# Designing a minibinder against a bacterial transcriptional regulator

A phenylalanine on one of the target's β-strands stands out at this site, ringed by hydrophobic side chains of the starting binder. The target is a bacterial transcriptional regulator, or possibly one domain of it, and the minibinder has 78 residues.

Target sequence: MTERADVVTLTYLVYDSSLESEVMEFLSDFEIRHFTQWLDILGKGGHSEPRLNSHTWPGTNHVVAILADKATEDHLYTLVAHVRKKTPGVGIKAFTVPVLRHS

Starting binder: MEELARRTFREIDEELDTKVTLVAFQDEDGKNYLVFIFTERDLNDDDDDEDVDVFVPEVDPDDEHFQVIREYILSENN

In silico complex, binder last:
């Protein structure tokens, strides 16, 4: 039974600013027009254990919020996996929540 | 500053145990914020260290994406 038609989710992608071009190219390539972006988000409390040079440099982060169907959601997570494999140590995170109401 | 709602959920895969806390709150000027708190534990590392990252984007209350996630947060808090 394939009942996944029209499932819409909201995915938040949080990423190191160095990835901006790759993320924006992805959004453009998939014609994603329903997103909100925040630049230079930094709200860390400094709870990190500053051991040596952990490669966690104080770079800025960007956030995009994307309303997507299942296919687009799958592509977003493929992008995350690709970035992690290609550039280990660069910060990228994602989470997805269900859409309770959408218009 | 006034906290309006919060919700925590957890995502676990074979490598990471991630807890995400979302907090919606409003300041005295009526500005809205959405706080993301990520708490991650590497399941392949026997050290019990958790990595905590906090992000505080200011959100437009009329933004479609914020309205969606606000409804998600509120659905737990009644």
């Amino acid at each position: 039974m394939t009942e996944r038609a029209d499932v819409v989710t909201l995915t938040y992608l949080v990423y190191d600013s160095s990835l901006e071009s790759e993320v924006m190219e992805f959004l453009s390539d998939f014609e994603i027009r329903h997103f909100t972006q925040w630049l230079d988000i930094l709200g860390k409390g400094g709870h990190s254990e500053p051991r040596l040079n952990s490669h966690t440099w104080p770079g800025t982060n960007h956030v995009v919020a994307i309303l997507a169907d299942k296919a687009t959601e799958d592509h977003l997570y493929t992008l995350v996996a690709h970035v992690r494999k290609k550039t280990p140590g660069v910060g990228i995170k994602a989470f997805t929540v269900p859409v309770l109401r959408h218009s | 500053m006034e906290e309006l709602a919060r919700r925590t959920f957890r995502e676990i895969d074979e490598e990471l145990d991630t807890k995400v806390t979302l907090v919606a709150f409003q300041d005295e000027d009526g500005k809205n914020y959405l706080v993301f708190i990520f708490t991650e534990r590497d399941l392949n590392d026997d050290d019990d260290d958790e990595d905590v990252d906090v992000f505080v984007p200011e959100v437009d209350p009329d933004d479609e994406h914020f309205q969606v996630i606000r409804e998600y947060i509120l659905s737990e808090n009644n």

All structures and binding effects described here are computed, not measured.

The binder's first three strands gather around target Phe95. Its fourth strand pairs with the target's backbone at Lys44, and its helix lies over target Leu10, Tyr12 and Val97. Each step alters the current lead, the best binder so far, and is compared with it. Substitutions come in groups, so individual explanations are inferences.

## Step 1: p.Val54Ile/p.Phe55Tyr/p.Pro57Met

What follows from enlarging side chains along the fourth strand?

Prediction: Binding improves, and this variant becomes the current lead. Tyr55 keeps phenylalanine's contacts with target Val14, Ile41 and Asn61, adding Gly43 and Lys93. Met57 still meets target Trp38 and Ile41 but also reaches Val63, while Ile54 preserves the backbone pairing. Fuller coverage of this largely nonpolar patch may explain the gain.

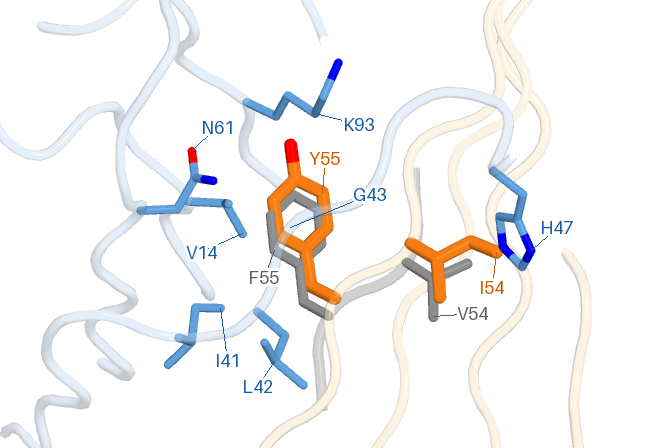
Binder p.Phe55Tyr/p.Val54Ile near target Val14, Ile41 and Lys93, with old side chains gray, new ones orange and target residues blue. Each close-up shows one of several predicted models, with close polar atoms joined by dashes; a bond that most other predictions lack is treated as absent in the text.

## Step 2: p.Glu11Gln/p.Ile69Leu/p.Tyr72Trp

How does a first-strand amide combine with different helix side chains?

Prediction: The calculation favors the set, which is carried forward. Glu11 had no stable partner, whereas Gln11 hydrogen-bonds to the backbone of target Ala94 and Thr96 and touches Phe95. Leu69 adds target Leu10 and Val97 to isoleucine's Tyr12 and Phe95, suggesting a better fit. Trp72 retains target Val97 and Pro98.

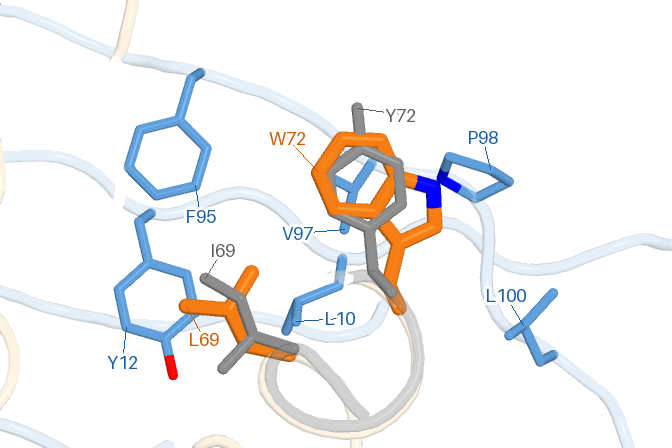
Binder p.Ile69Leu/p.Tyr72Trp beside target Leu10, Tyr12, Phe95, Val97 and Pro98.

## Step 3: p.Asp53Ser/p.Tyr55Glu/p.Trp72Leu

What happens when serine and nonaromatic side chains take these positions?

Prediction: The modelled interface deteriorates sharply, and the current lead stays. Ser53 trades a salt bridge to target Lys93 for a hydrogen bond. Glu55 hydrogen-bonds to target Asn61 but loses Gly43 and Lys93, placing charge against nonpolar Val14 and Ile41, probably at a cost. Leu72 loses target Pro98.

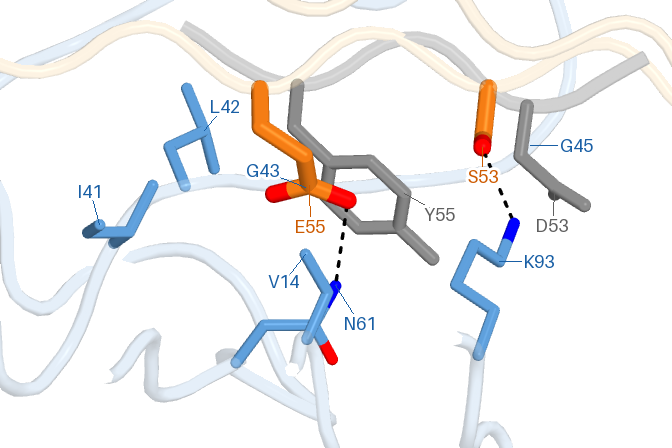
Binder p.Tyr55Glu/p.Asp53Ser near target Val14, Ile41, Asn61 and Lys93.

## Step 4: p.Glu40Tyr/p.Met57Val/p.His65Ile

How do less polar residues at 40 and 65 fare with a shorter one at 57?

Prediction: The combination is deleterious and is dropped. In the helix, Ile65 keeps several of histidine's neighbours but cannot make its side-chain hydrogen bond to target Thr36. Tyr40, on the third strand, replaces salt bridges to target Arg84 and Lys93 with a hydrogen bond to Lys93. Val57 falls short of target Tyr12 and Val63.

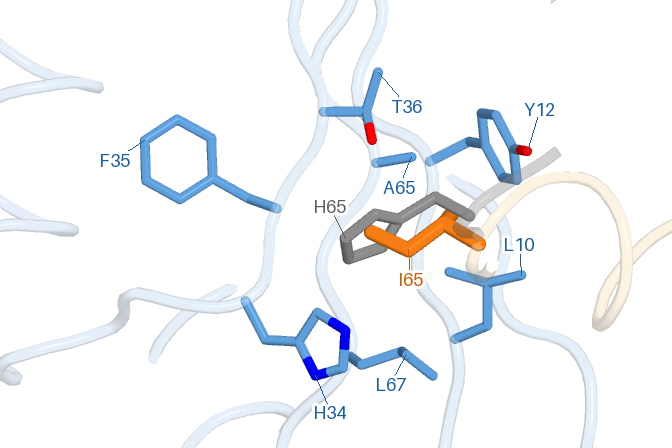
Binder p.His65Ile among target Leu10, His34, Phe35, Thr36 and Leu67.

## Step 5: p.Gln11Leu/p.Asp51Leu/p.Met57Tyr

What do leucines and a tyrosine bring to the strands?

Prediction: The effect is about neutral, so the current lead is unchanged. Leu11 keeps target Phe95 but gives up glutamine's hydrogen bonds, while Leu51 gains firmer contact with target His47. Tyr57 covers target Trp38, Ile41 and Val63, though not Tyr12. Gains and losses may cancel.

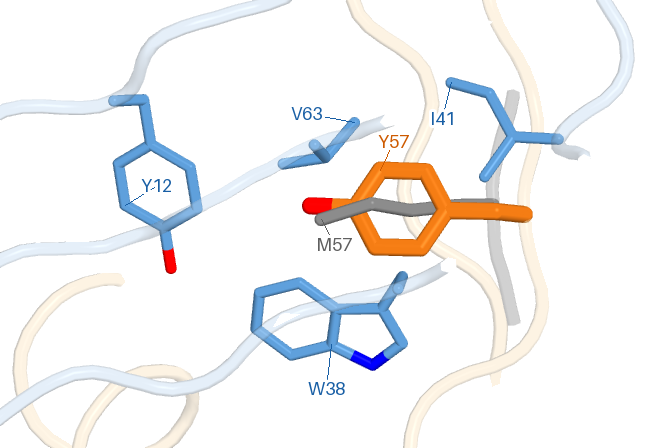
Binder p.Met57Tyr beside target Tyr12, Trp38, Ile41 and Val63.

## Step 6: p.Phe36Glu/p.Val52Thr/p.Leu69Met

What is the effect of glutamate on the third strand, with threonine and methionine elsewhere?

Prediction: These substitutions impair binding and are set aside. Phe36 spans target Tyr12, Val14 and Phe95, but Glu36 retains only Phe95. Charge on this hydrophobic surface is the likeliest problem, since Met69 keeps leucine's partners and position 52 gains a backbone hydrogen bond to target Gly46.

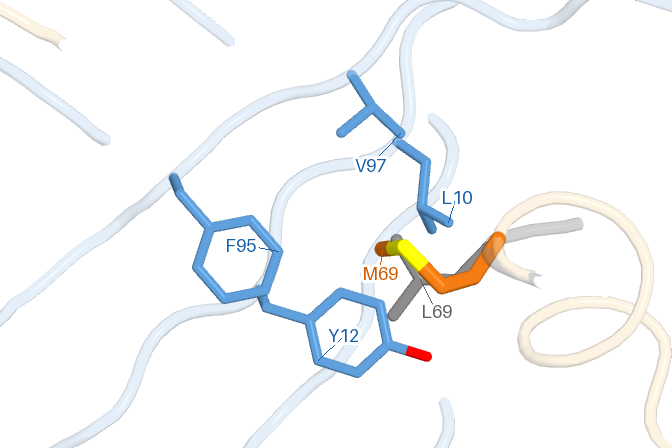
Binder p.Leu69Met against target Leu10, Tyr12, Phe95 and Val97.

## Step 7: p.Asp49Glu/p.Val68Leu/p.Glu71Ala

How does the interface respond to changes in a loop and the helix?

Prediction: The set is beneficial and gives a new current lead. Leu68 exchanges target Leu10 for Leu67 while keeping Val99. Position 49 still has no lasting contact, and Ala71, like glutamate, only grazes target Leu100. The contacts offer no clear explanation.

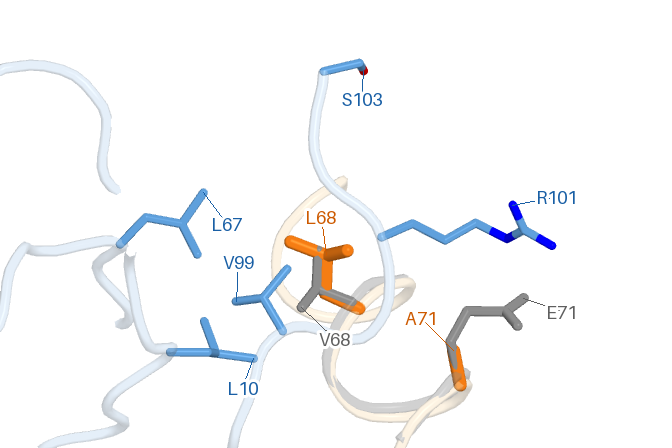
Binder p.Val68Leu/p.Glu71Ala near target Leu10, Leu67 and Val99.

## Step 8: p.Tyr55Lys/p.Glu64Asp/p.Leu69Ala

What does lysine at 55 do alongside shorter helix side chains?

Prediction: The calculation strongly disfavors this variant, which is discarded. Ala69 loses target Phe95 and Val97 and hardly reaches Leu10 or Tyr12, probably leaving a cavity. Lys55, like glutamate earlier, hydrogen-bonds to target Asn61 but brings charge to Val14 and Ile41. Asp64 gives up only a faint contact with target Leu67.

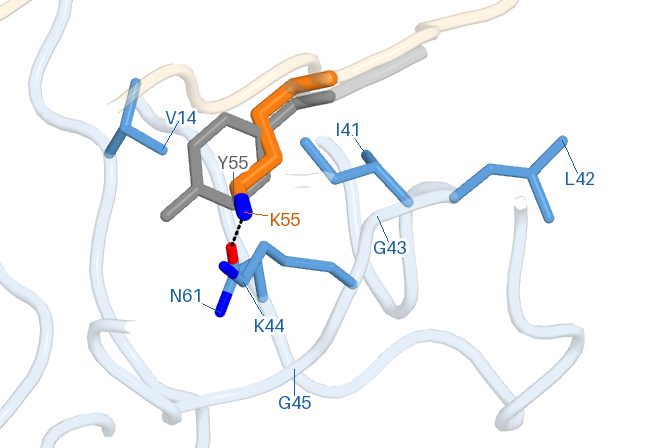
Binder p.Tyr55Lys near target Val14, Ile41, Gly43 and Asn61.

## Step 9: p.Val20Lys/p.Leu34Phe/p.Asp53Arg

How do positive charges and an added ring affect the binder's sheet?

Prediction: They greatly impair binding, and the current lead stands. No reliable bound arrangement emerges, so only the old contacts offer clues. Lys20 replaces a valine resting on target Phe95, and Arg53 could repel target Lys93, aspartate's salt-bridge partner. Leu34 only brushed target Tyr12, leaving the ring's role unclear.

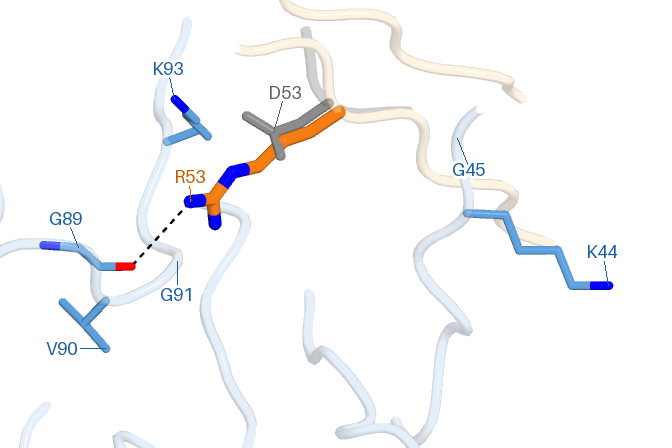
Binder p.Asp53Arg near target Lys44, Gly45 and Lys93.

## Step 10: p.Phe36Arg/p.Asp63Glu/p.Glu64His

What comes of arginine at 36 with changes at the start of the helix?

Prediction: The outcome is strongly deleterious, with no dependable placement on the target, and nothing is kept. Arginine, like glutamate before, probably suits the hydrophobic site of Phe36 poorly. Lengthening Asp63 could also disturb its hydrogen bond to target Thr36. Glu64 had little contact to lose.

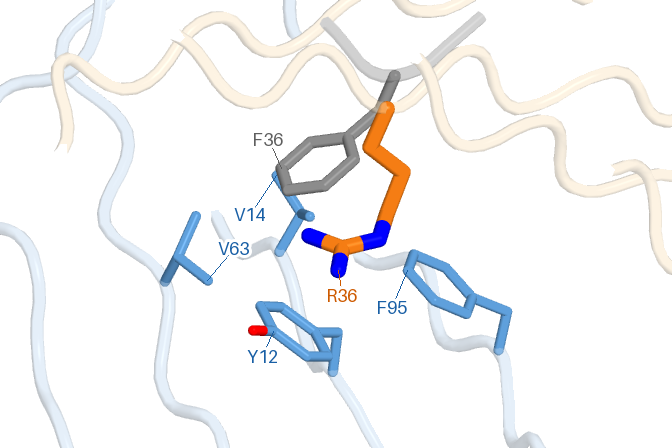
Binder p.Phe36Arg, laid onto the earlier design's pose, beside target Tyr12, Val14, Val63 and Phe95.

## Step 11: p.Glu40Asp/p.Tyr55Leu/p.Ser75Thr

How do a shorter acid, an aliphatic residue at 55 and a helix threonine perform?

Prediction: The modelled interface deteriorates, so the current lead remains. Asp40 keeps the salt bridge to target Lys93 but loses Arg84. Leu55 exchanges target Gly43 for Trp57, and binder Asp53 also shifts to that tryptophan, leaving Lys93. These losses apparently outweigh Thr75's closer contact with target Leu100.

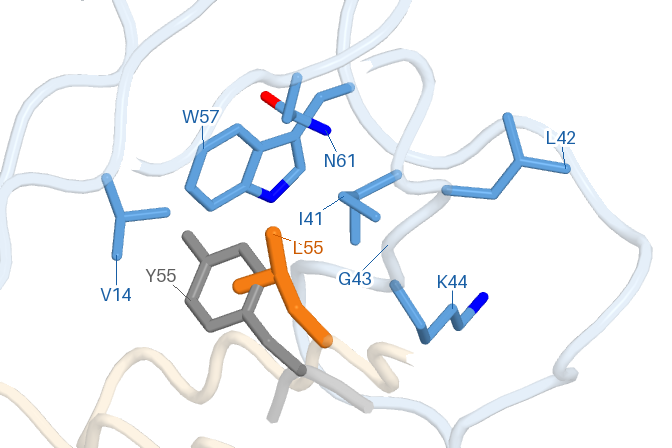
Binder p.Tyr55Leu near target Val14, Ile41, Trp57 and Asn61.

## Step 12: p.Val20Ile/p.Asp53Asn/p.Asp63Asn

What happens when aspartates become amides and a valine grows?

Prediction: Binding improves, and these substitutions join the current lead. Asn53 replaces the salt bridge to target Lys93 with a hydrogen bond, Asn63 keeps its hydrogen bond to target Thr36, and Ile20 stays on target Phe95. With partners so similar, the cause is uncertain, though neutral amides generally cost less to remove from water than acids.

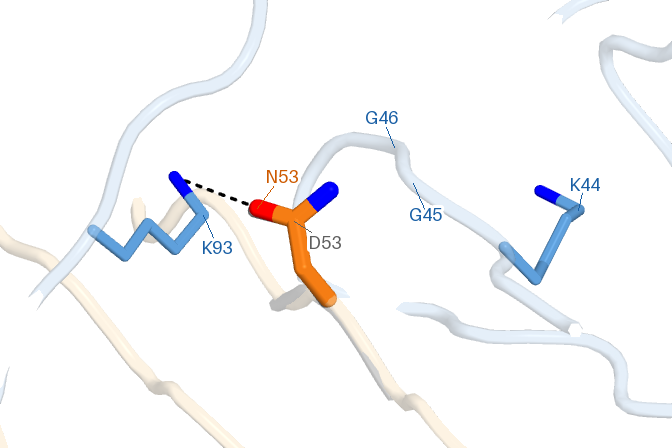
Binder p.Asp53Asn near target Lys44, Gly45, Gly46 and Lys93.

## Step 13: p.Glu15His/p.Phe38Trp/p.Glu58Asp

How does a larger ring at 38 fare with two replaced glutamates?

Prediction: The set is disfavored and goes no further. Trp38, on the binder's third strand, adds target Ala94 to Val14, Lys93 and Phe95. Asp58 gains a backbone hydrogen bond to the target's own Trp38, and His15 remains unengaged. However, binder Gln11 loses a hydrogen bond to target Tyr77, and binder Glu40 lies less closely against target Lys93. The bigger ring may displace its neighbours.

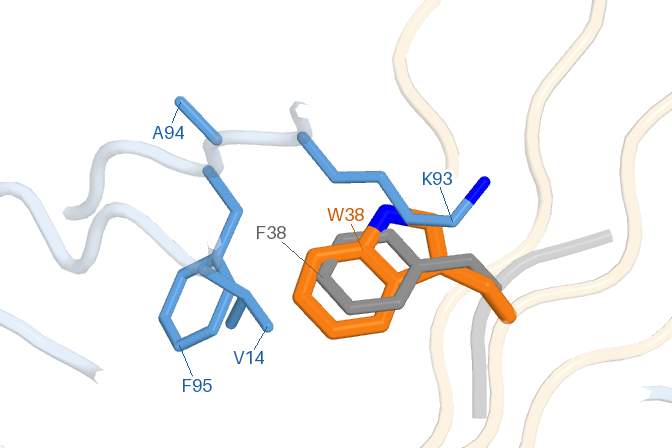
Binder p.Phe38Trp against target Val14, Lys93, Ala94 and Phe95.

## Step 14: p.Leu22Ser/p.Glu49Asp/p.Leu69Ile

What does serine on the second strand do when two starting residues return?

Prediction: The variant is strongly disfavored, lacks a credible docked structure and is dropped. Asp49 and Ile69 were both accommodated in the starting complex, so suspicion falls on Ser22. It removes a leucine that contacts target Phe95 and may also support the binder's fold.

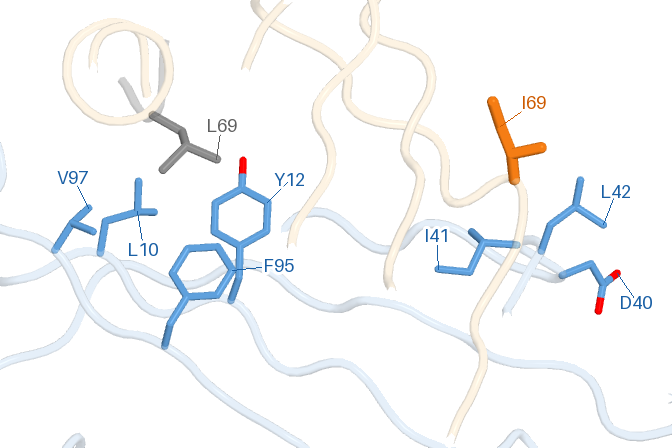
Binder p.Leu69Ile, laid onto the earlier design's pose, near target Leu10, Tyr12, Phe95 and Val97.

## Step 15: p.Phe38Pro/p.Asn53Thr/p.Glu58Asp

What results from proline on the third strand, with threonine and aspartate on the fourth?

Prediction: Binding is severely impaired, and the current lead holds. Pro38 keeps target Lys93 but loses Val14 and Phe95, and with no backbone NH it may distort the strand. Thr53 leaves target Lys93 for Gly45. Asp58 again forms its backbone hydrogen bond to target Trp38.

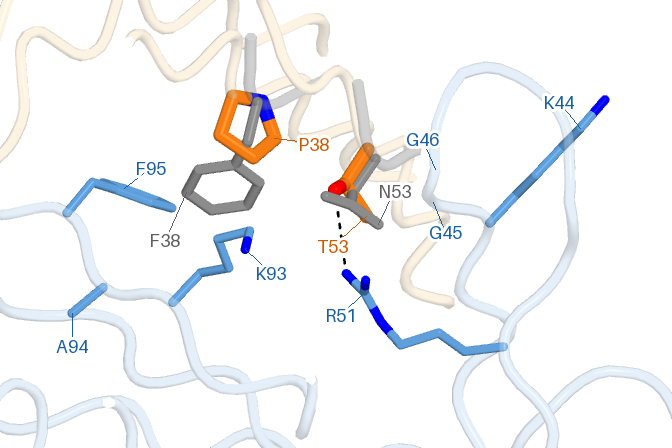
Binder p.Asn53Thr/p.Phe38Pro near target Gly45, Lys93 and Phe95.

## Step 16: p.Phe9Lys/p.Glu15Arg/p.Val52Leu

How do basic residues in and after the first strand combine with leucine at 52?

Prediction: The changes are deleterious and are not adopted. Phe9 rests on target Phe95 and Val97, whereas Lys9 only skims Thr96 and Val97, probably uncovering hydrophobic surface. Arg15 finds no stable partner. Leu52 keeps the backbone hydrogen bond to target Gly46 but loses Ser48.

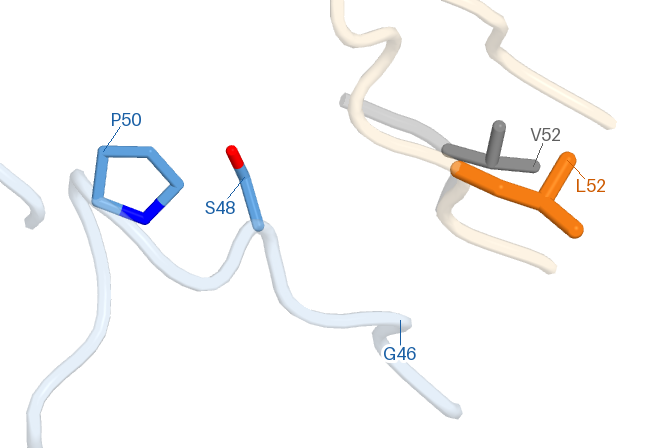
Binder p.Val52Leu beside target Gly46, Ser48 and Pro50.

## Step 17: p.Leu22Glu/p.Val52Leu/p.Leu69Met

What is the effect of glutamate at 22 with two previously tested substitutions?

Prediction: The combination is highly deleterious, yields no trustworthy complex and is discarded. Leu52 and Met69 each appeared in variants that still docked. Glu22 is therefore the main suspect, since like serine it puts a polar group where leucine met target Phe95.

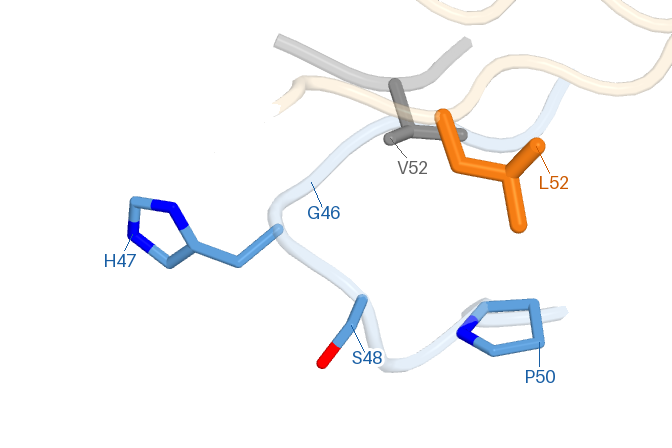
Binder p.Val52Leu near target Gly46, His47, Ser48 and Pro50.

## Step 18: p.Glu50Asp/p.Asn53Asp/p.Met57Pro

What happens when starting residues return to the fourth strand beside a shorter loop acid?

Prediction: The modelled interface deteriorates, leaving the current lead in place. Asp53 restores the salt bridge to target Lys93, and Asp50 only brushes target His47. Pro57 loses target Val63, and the backbone hydrogen bond from binder Val56 to target Leu42 disappears. Proline may disturb the strand pairing.

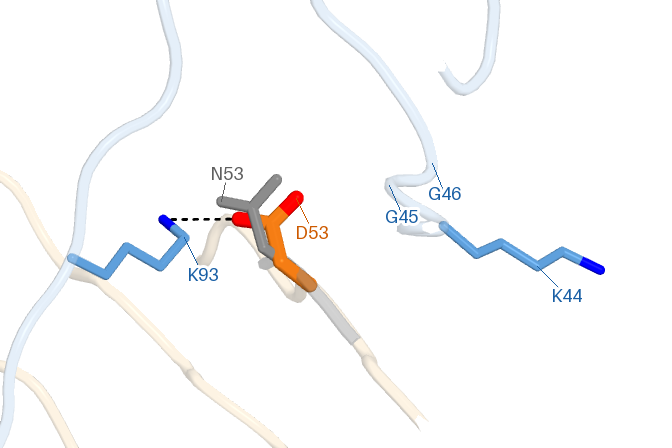
Binder p.Asn53Asp near target Lys44, Gly45, Gly46 and Lys93.

## Step 19: p.Glu49Thr/p.Val52Pro/p.Ile54Val

How do changes around the start of the fourth strand play out?

Prediction: The result is essentially neutral, and the current lead is retained. Pro52 loses contact with target Ser48 and the backbone hydrogen bond to Gly46. Val54 preserves the pairing with target Lys44, and Thr49 remains unengaged. This end of the strand seems tolerant.

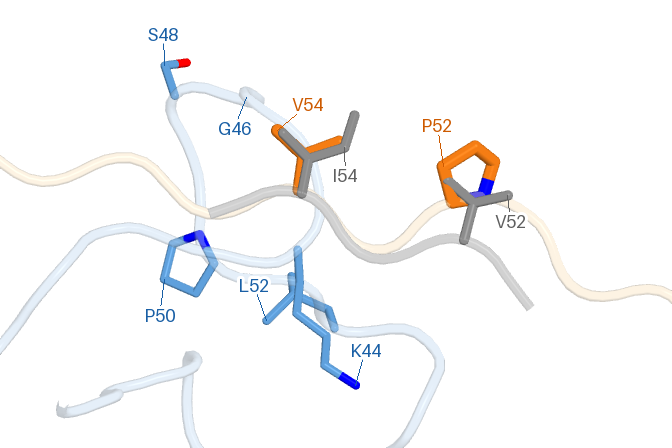
Binder p.Ile54Val/p.Val52Pro near target Lys44, Gly46 and Ser48.

## The resulting design

The best design overall comes from step 12 and carries the substitutions of steps 1, 2, 7 and 12. The calculation favors it by a wide margin over the starting binder and models its interface with confidence.

Final binder: MEELARRTFRQIDEELDTKITLVAFQDEDGKNYLVFIFTERDLNDDDDEEDVNIYVMEVDPDNEHFQLLRAWILSENN

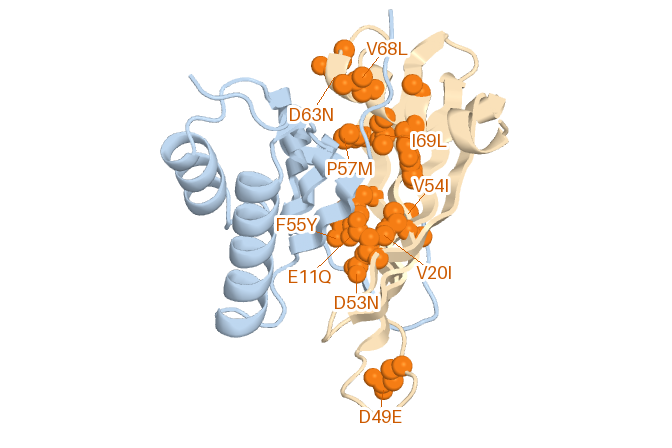
The whole final complex, with the target pale blue, the binder pale orange and side chains that differ from the start as orange spheres.

## What this target wants from a binder

The predictions favor hydrophobic coverage of target Phe95 and neighbouring Tyr12, Val14 and Val97. The binder supplies it with phenylalanines at 9, 36 and 38 and aliphatic side chains at 20, 22 and 69.

Along the binder's fourth strand, they favor backbone pairing with target Leu42 and Lys44, tyrosine at 55 over target Val14 and Ile41, and a large side chain at 57 reaching target Val63. In the binder's helix, Leu68 and Trp72 extend the nonpolar coverage.

The favored polar contacts join binder Glu40 and Asn53 to target Lys93, and binder Asn63 and His65 to target Thr36. Binder positions 11, 49, 52 and 54 appear more adaptable.

The calculations disfavor variants with charge at binder positions 9, 20, 22, 36, 53 (when positive) or 55, serine at 22, alanine at 69, tryptophan or proline at 38, or a short side chain at 57. Each was tested alongside other substitutions, so these cautions remain inferences.